# Designing an antibody Fv against an SgcJ/EcaC family oxidoreductase

Target sequence, possibly a single domain of the oxidoreductase: MSDASTQIEKLYRELLDFWNRQDVKGMASLFAMDGSIVGFDGSLMNGKIQMESEIGQIFAHHRTASYVGIIREIRLLRKDVALLRAVAGMVQKGENGKNRCI

Starting heavy (HC) and light (LC) chains, each numbered sequentially: VH: EVQLEESGPELVKPGASVKISCKASGYSITDYAINWLRQKPGQGLEWIGWVNPRNSDYNEKFKDKATLTADTSSSIVYMHLSSLTSDDNAVYFCTRGDLRTMDHYWGEGTLLTVSS VL: DILMTQTPLSLPVSLGDQASISCRSSQSLLSYSGNTYLEWYLQKPGQSPTLLIYKVSNRASGVPDRFSGSGSGTDFTLKISRVEAEDLGVYYCFQLTQIPTTFGAGTKLEVK

Co-folded model of the target and the binder:
Amino acid sequence: MSDASTQIEKLYRELLDFWNRQDVKGMASLFAMDGSIVGFDGSLMNGKIQMESEIGQIFAHHRTASYVGIIREIRLLRKDVALLRAVAGMVQKGENGKNRCI
Amino acid sequence: EVQLEESGPELVKPGASVKISCKASGYSITDYAINWLRQKPGQGLEWIGWVNPRNSDYNEKFKDKATLTADTSSSIVYMHLSSLTSDDNAVYFCTRGDLRTMDHYWGEGTLLTVSS
Amino acid sequence: DILMTQTPLSLPVSLGDQASISCRSSQSLLSYSGNTYLEWYLQKPGQSPTLLIYKVSNRASGVPDRFSGSGSGTDFTLKISRVEAEDLGVYYCFQLTQIPTTFGAGTKLEVK
Repeated sequence: MSDASTQIEKLYRELLDFWNRQDVKGMASLFAMDGSIVGFDGSLMNGKIQMESEIGQIFAHHRTASYVGIIREIRLLRKDVALLRAVAGMVQKGENGKNRCI
Repeated sequence: EVQLEESGPELVKPGASVKISCKASGYSITDYAINWLRQKPGQGLEWIGWVNPRNSDYNEKFKDKATLTADTSSSIVYMHLSSLTSDDNAVYFCTRGDLRTMDHYWGEGTLLTVSS
Repeated sequence: DILMTQTPLSLPVSLGDQASISCRSSQSLLSYSGNTYLEWYLQKPGQSPTLLIYKVSNRASGVPDRFSGSGSGTDFTLKISRVEAEDLGVYYCFQLTQIPTTFGAGTKLEVK
């Protein structure tokens, strides 16, 4: 695995870790000012500032799942651009405190 | 049933600190954040921040005033308020909401009086 | 921060009258999910606020149908079709679309 691929994998693992620790500022720090998140239904968080504010309300007012991820591909498109594809599954803590996959 | 039980009224002197508690029952505090609000006499509400055992976040206005912590073993969350002045006179509420199910739970409020 | 402007601040009514309260936000309350997290609360003296309306127009459990919410974007209204004595108190609008959560200054509904 190339040095660039290792750095991209680390970035993805940091993203999951920040979400799982509910660290809104840490999560937002991984995005450019014009970065975005597109949901499975096509919904869009557009821009770092809006993303931070709306994810903050999710953590304040939602039961949120933890994620585990399996990286399927890391492809270097340019010297300074890469594509990462992963499958992520939700892990949700059960009522008795035990984790279960949904 | 979900209940939020706040600690009793506090009377403190200017410059002091206080620790207000919110005991949660009927659910695990690892599952939902507790939010803290304040309401000054005859005024509206202000959001202070949220906390659970994993993390916390604050309104920038309160970042140097409030520290929020959670103790999973006792099911109690705490709000520590420092450097108190008469501007901090308020009722302080803990709340738990869920925007998906729209359940909302409120503590009864803790009256804080800062007086010389 | 989203500023919430509530009008009027005081609303004297006769029992049986219709009441209407306005809440305006400094920016759209439409979230990424397509929901608008605008809520209305009633606070009676010495009590915690009680949820009346969530997501603009949905009545919370146990709230009478004389309460209705409407609006979109930045302009929202709470209406009470026939005011009863139990409806007296201070009404607040809340936005939960963005951190920090912000609130209107309140509208005191009182008997003329």

All structures and outcomes here are computed predictions, and none has been checked by experiment.

## Loops facing the target's Q22 and E54–R63

HC Y32 rests against target H62 and R63, and HC N52 hydrogen-bonds to target Q22. Is there a predicted binding penalty from HC Y32->Q with HC N52->H?

Yes, a large one, and the variant has no reliable pose. Lost aromatic packing or a poorly fitting histidine could be responsible. The starting design remains the incumbent.

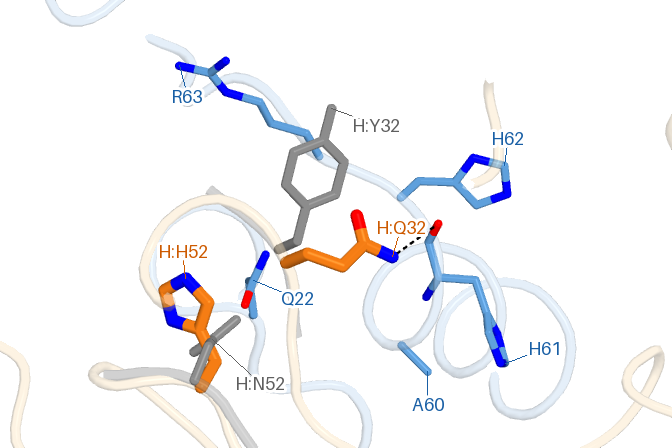
HC Y32->Q and HC N52->H near target Q22 and A60–R63, with old side chains gray, new ones orange and target residues blue. Dashes in these pictures mark polar contacts in a single prediction; a bond that most other predictions lack is treated as absent in the text.

LC L96 packs against target H61, and its backbone hydrogen-bonds to target Q57. Is LC L96->G a predicted improvement over the incumbent?

No, it is a step backward. Glycine only grazes target Q57, and LC Q98 loses its hold on target S53 and Q57, although HC R100 gains a hydrogen bond to target H62. Removing the side chain probably loosens the loop.

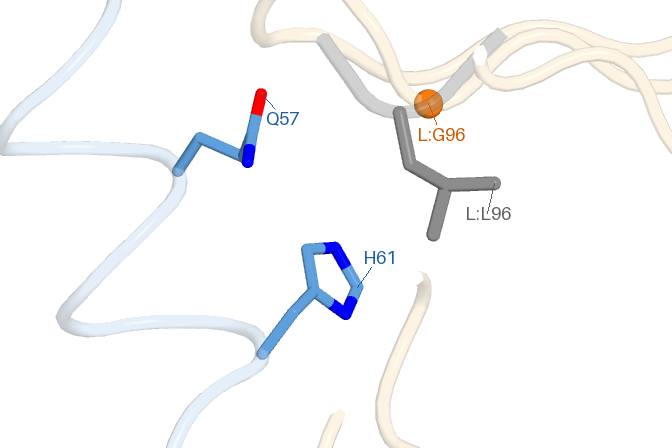
LC L96->G beside target Q57 and H61.

LC Y32 lies against target M45, E54 and I58, with a backbone hydrogen bond to E54, while LC T101 hydrogen-bonds to target Q57. Is LC Y32->F with LC T101->R expected to bind worse?

Yes, far worse, with no credible placement on the target. Phenylalanine lacks only a hydroxyl, whereas arginine adds length and charge. That makes arginine the likelier culprit, though the pair cannot prove it.

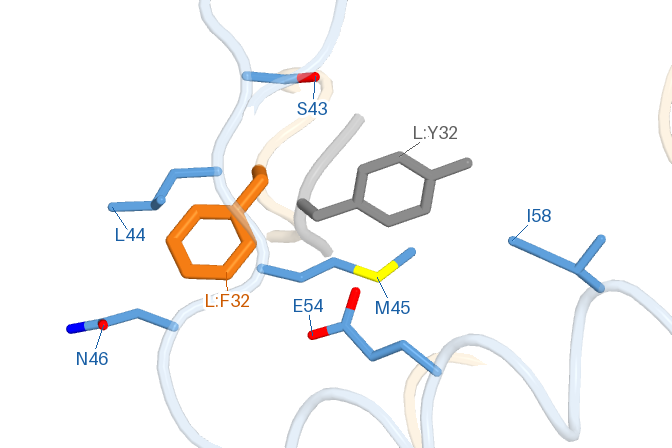
LC Y32->F laid onto the earlier design's pose, near target M45, E54 and I58.

HC L99 packs on target H61 and shares a backbone hydrogen bond with it, and LC L96 touches target H61 and Q57. Does HC L99->R with LC L96->A carry a predicted penalty?

None, and no bonus either, so the incumbent stays. The arginine keeps the backbone bond, forms a salt bridge with target E54 and hydrogen-bonds to target H62. The alanine still bonds to target Q57 but no longer reaches H61. Gains and losses may cancel.

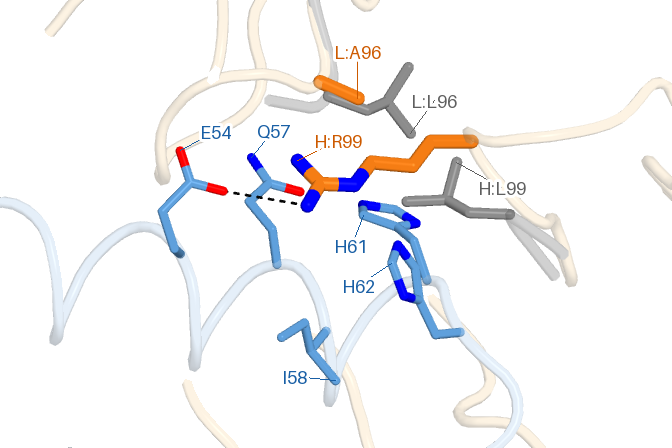
HC L99->R and LC L96->A among target E54, Q57, H61 and H62.

LC T101 offers a hydrogen bond to target Q57. Does LC T101->G, on its own, improve on the incumbent in the model?

No, it is a long step backward, and the pose becomes uncertain. This isolates the position as important. Glycine probably costs both a polar contact and some of the loop's rigidity.

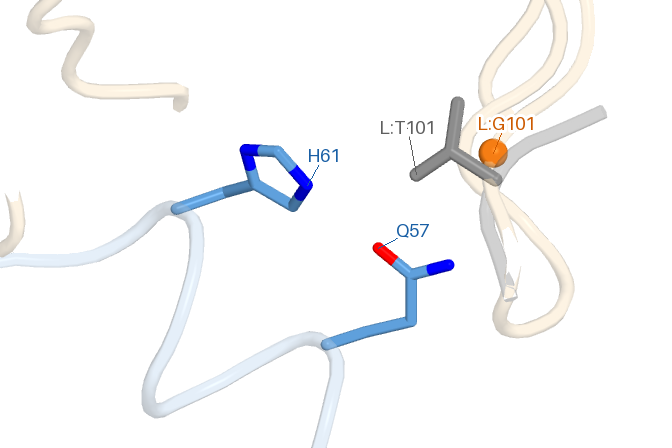
LC T101->G beside target Q57 and H61.

HC D98 only brushes target H61, H62 and R63, while LC L96 contacts target H61 and Q57. Is HC D98->K with LC L96->V predicted to bind worse?

Yes, much worse, and no dependable pose emerges. Reversing a charge near target R63 could be repulsive, and valine's branching close to the backbone could distort the LC loop. Their effects cannot be separated.

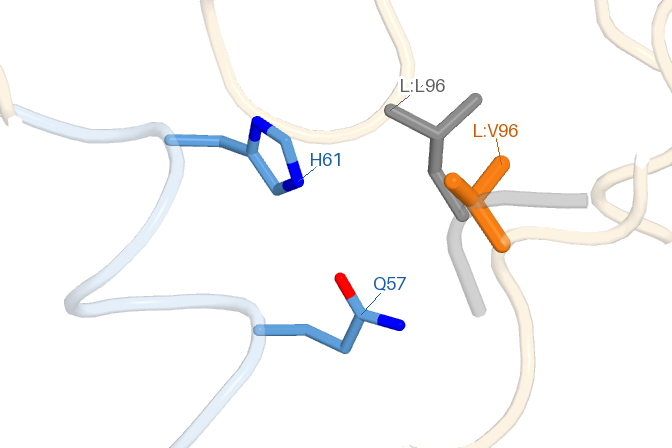
LC L96->V beside target Q57 and H61.

LC I99 packs on target G56 and Q57 and bonds to target S53 through its backbone, and LC T101 bonds to target Q57. Any predicted penalty from LC I99->L with LC T101->A?

Yes, a heavy one, with no trustworthy pose. Like glycine, alanine cannot replace threonine's side-chain hydrogen bond. That may be explanation enough, though the leucine could contribute.

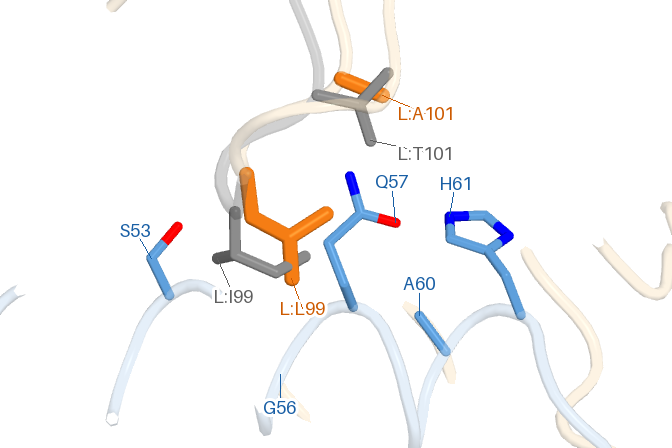
LC I99->L and LC T101->A along target S53, G56, Q57, A60 and H61.

## The CDR1 loops and their neighbors

HC D31 packs against target R63 and forms a salt bridge with it, whereas LC S31 scarcely meets target E54. Is HC D31->A with LC S31->P a modelled improvement?

No, it is a setback, and the variant cannot be placed with confidence. Alanine removes the charge that complements target R63, while proline may reshape LC CDR1. Either could account for the result.

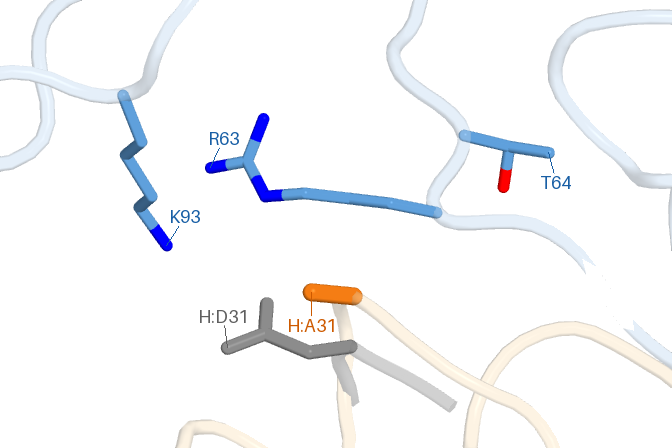
HC D31->A near target R63, T64 and K93.

HC Y32 sits against target H62 and R63. HC N55 packs on target Q22 and hydrogen-bonds to the backbone of target R21 and Q22. Should HC Y32->D with HC N55->W be expected to bind worse?

Yes, far worse, without a convincing pose. Aspartate gives up the aromatic surface, and tryptophan puts a bulky ring where a small amide fits the target backbone. Both variants that remove HC Y32 fare badly, but each also carries another substitution.

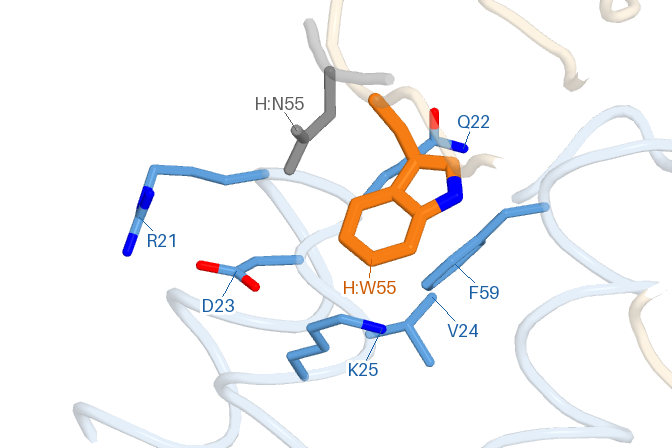
HC N55->W laid onto the earlier design's pose, near target R21–K25 and F59.

## The CDR3 loops along the target's S53–H61 helix

LC Q98 packs on target S53 and bonds to target Q57 through its backbone, while LC P100 makes only glancing contact with Q57. Does the model show a penalty for LC Q98->H with LC P100->G?

It shows neither penalty nor bonus, so the pair is set aside. Histidine keeps the backbone bond and hydrogen-bonds to target S53, and glycine remains marginal. LC T101 gains a bond to target H61. The backbone contact at LC 98 seems to tolerate a change of side chain.

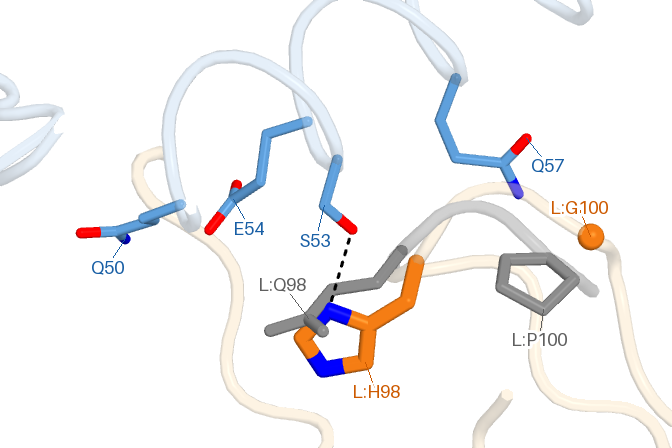
LC Q98->H and LC P100->G near target S53, E54 and Q57.

HC M102 has no lasting contact with the target, while LC I99 meets target S53, G56 and Q57. Is HC M102->D with LC I99->V a predicted improvement?

No, it is on par, and the incumbent is unchanged. Valine reproduces isoleucine's contacts, and the aspartate stays out of steady contact. The interface apparently changes too little to matter.

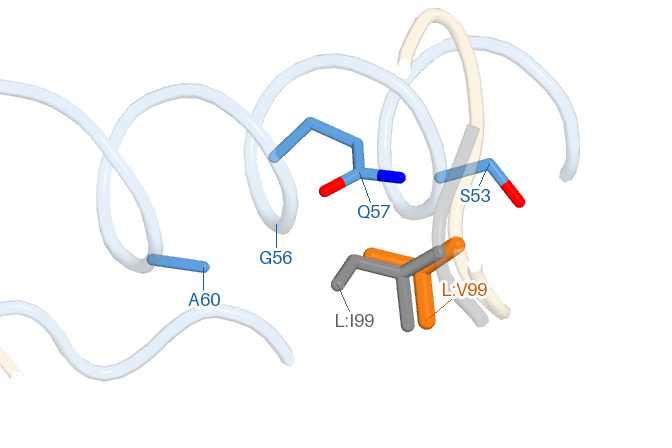
LC I99->V against target S53, G56, Q57 and A60.

## HC CDR2 and the contacts across the helix

HC N52 hydrogen-bonds to target Q22. Is the HC N52->Y variant predicted to bind worse?

No, better, and it becomes the incumbent. The ring packs on target Q22 and F59, and the tyrosine hydrogen-bonds to target T64 and the F59 backbone. Its reach and polar tip probably let it join patches that asparagine cannot span. Nearby, HC R54 shifts from target Q22 toward the like-charged R21, and HC D31 gains a backbone bond to target T64.

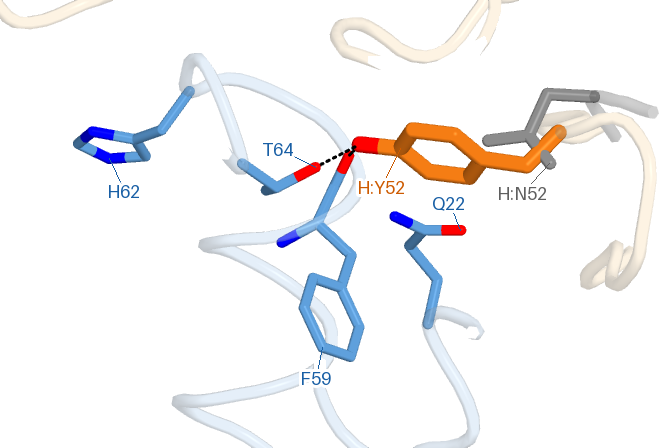
HC N52->Y among target Q22, F59, H62 and T64.

HC R100 barely reaches target H62. Is any binding penalty computed for HC R100->L?

None, nor any benefit, so arginine stays. Leucine is just as peripheral, which suggests that the charge here contributes little.

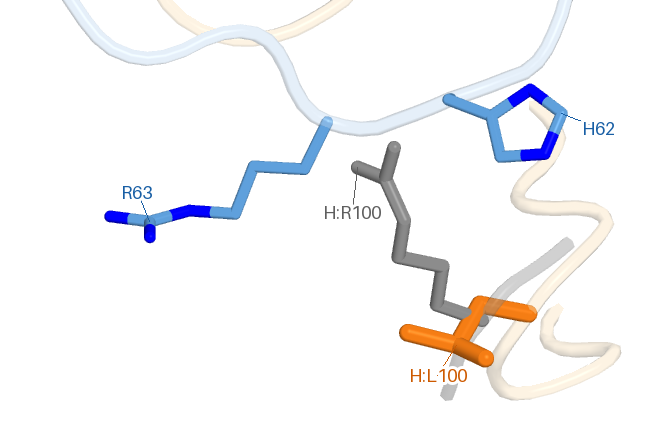
HC R100->L near target H62 and R63.

In the incumbent, LC Y32 packs on target E54, and LC T101 now hydrogen-bonds to target H61. Does LC Y32->W with LC T101->N improve predicted binding?

No, the two designs are level, and the incumbent holds. Tryptophan spreads over target S43, M45 and E54 and hydrogen-bonds to E54, but LC I99 loses touch with target A60. Asparagine preserves the bond to target H61, which may be why it is tolerated where glycine was not.

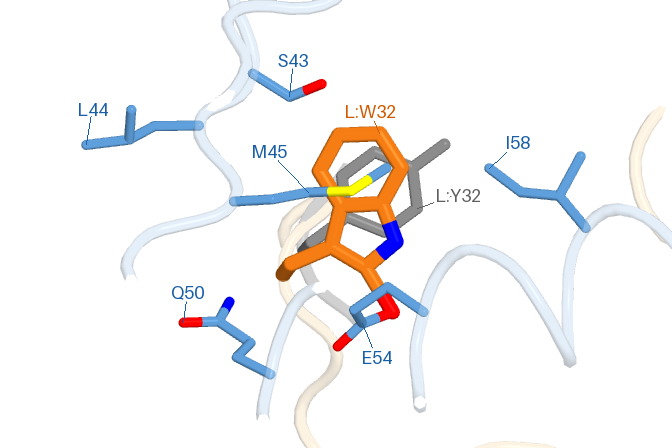
LC Y32->W near target S43, M45 and E54.

LC Y32 leans on target E54, and LC I99 on target A60. Is LC Y32->S with LC I99->M expected to bind worse?

No, better, and both substitutions join the incumbent. Serine hydrogen-bonds to target E54. Methionine lies along target G56, Q57 and A60, with a backbone bond to target S53, and HC W50 gains packing on target V24. A flexible nonpolar chain plausibly suits the shallow surface formed by glycine and alanine, but neither substitution can take the credit alone.

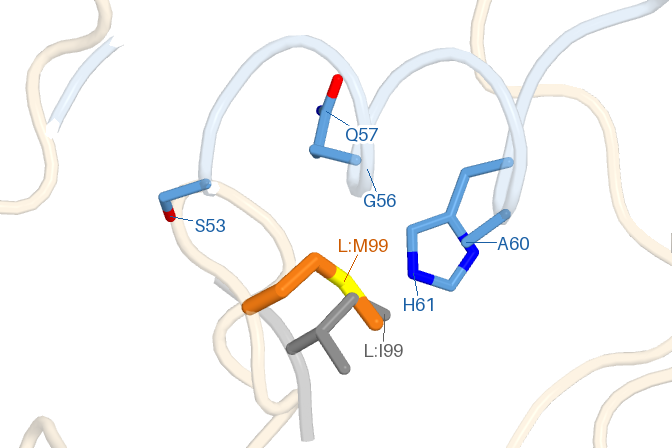
LC I99->M along target S53, G56, Q57, A60 and H61.

HC Y52 packs on target Q22 and F59 and hydrogen-bonds to target T64 and the F59 backbone. Any modelled penalty from HC Y52->M?

Yes, a severe one, so tyrosine stays. Methionine retains only the packing on target Q22, and HC W50 loses contact with target V24. Even the original asparagine made a hydrogen bond here, so the site seems to want polarity as well as bulk.

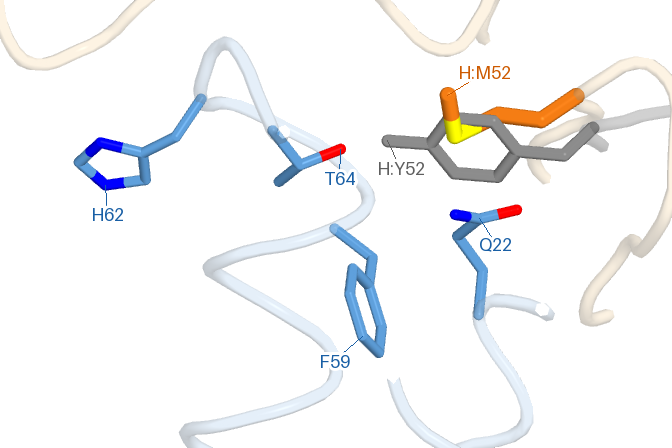
HC Y52->M among target Q22, F59, H62 and T64.

HC L99 packs on target H61 and H62, and its backbone pairs with that of H61. Is HC L99->G a predicted improvement over the incumbent?

No, it falls behind and is dropped. Glycine merely skims target H61–R63, and the backbone bond disappears. Since leucine and arginine both maintain that bond, a substantial side chain probably helps seat the loop.

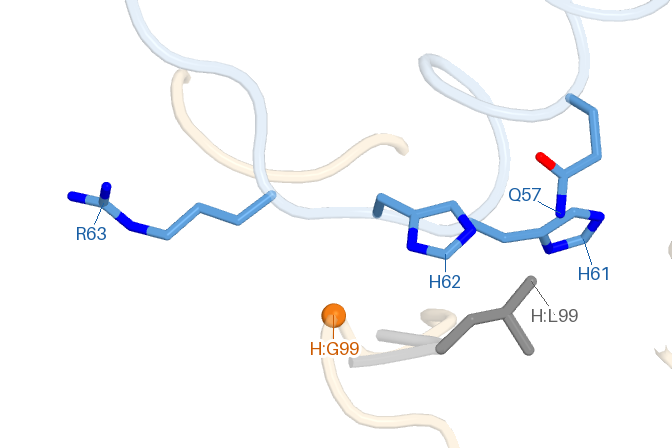
HC L99->G near target Q57, H61, H62 and R63.

HC W50 packs on target Q22, V24, F59 and A60, while LC Q98 now hardly touches target S53. Is HC W50->Y with LC Q98->H going to bind worse, according to the model?

No, better, and the variant becomes the incumbent. Tyrosine keeps the packing on target F59 and A60 and hydrogen-bonds to the target Q22 backbone. HC N55 regains a bond to that backbone and HC D57 packs on target V24, though HC Y52 loses its bond to target T64. Histidine remains at the fringe, so the contacts point toward the tyrosine without isolating it.

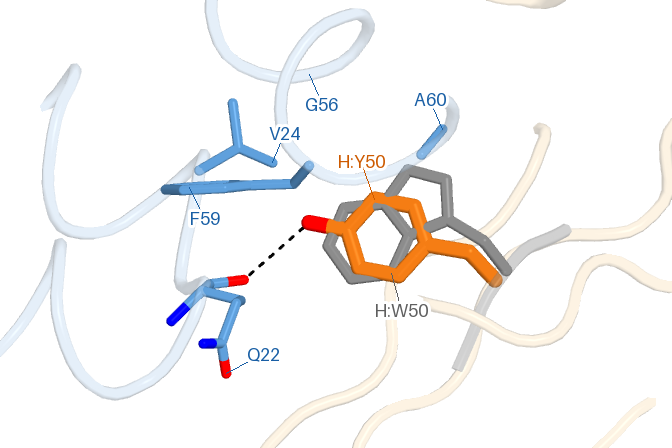
HC W50->Y near target Q22, V24, F59 and A60.

## The interface as a whole

The best design carries HC W50->Y, HC N52->Y, LC Y32->S, LC Q98->H and LC I99->M. It has a confidently modelled interface and is predicted to bind far better than the start.

Its sequence is: VH: EVQLEESGPELVKPGASVKISCKASGYSITDYAINWLRQKPGQGLEWIGYVYPRNSDYNEKFKDKATLTADTSSSIVYMHLSSLTSDDNAVYFCTRGDLRTMDHYWGEGTLLTVSS VL: DILMTQTPLSLPVSLGDQASISCRSSQSLLSSSGNTYLEWYLQKPGQSPTLLIYKVSNRASGVPDRFSGSGSGTDFTLKISRVEAEDLGVYYCFQLTHMPTTFGAGTKLEVK

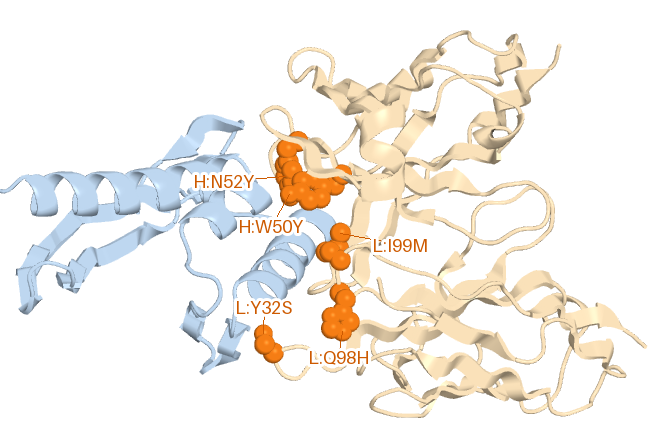
The final complex, with the target pale blue, the binder pale orange and the side chains that differ from the start as orange spheres.

The predictions favor aromatic side chains with polar tips around target Q22, F59 and A60. Tyrosine at HC 52 has the clearest support, with tyrosine at HC 50 and a small amide at HC 55 alongside it.

Along the target's S53–H61 helix, they favor nonpolar packing from methionine at LC 99 and leucines at LC 96 and HC 99, each also making a backbone hydrogen bond. LC 101 suits a small hydrogen-bonding residue such as threonine or asparagine, and serine at LC 32 is enough to engage target E54.

At the edges, the modelled interface pairs opposite charges: HC D31 with target R63, HC D57 with target K25, and HC R54 with target D17. HC Y32 adds packing on target R63, though none of these residues is tested alone.

The predictions argue most directly against methionine at HC 52 and glycine at LC 96, LC 101 or HC 99. Paired substitutions also counsel caution over removing HC D31 or HC Y32, reversing the charge at HC 98, or placing tryptophan at HC 55 or arginine or alanine at LC 101.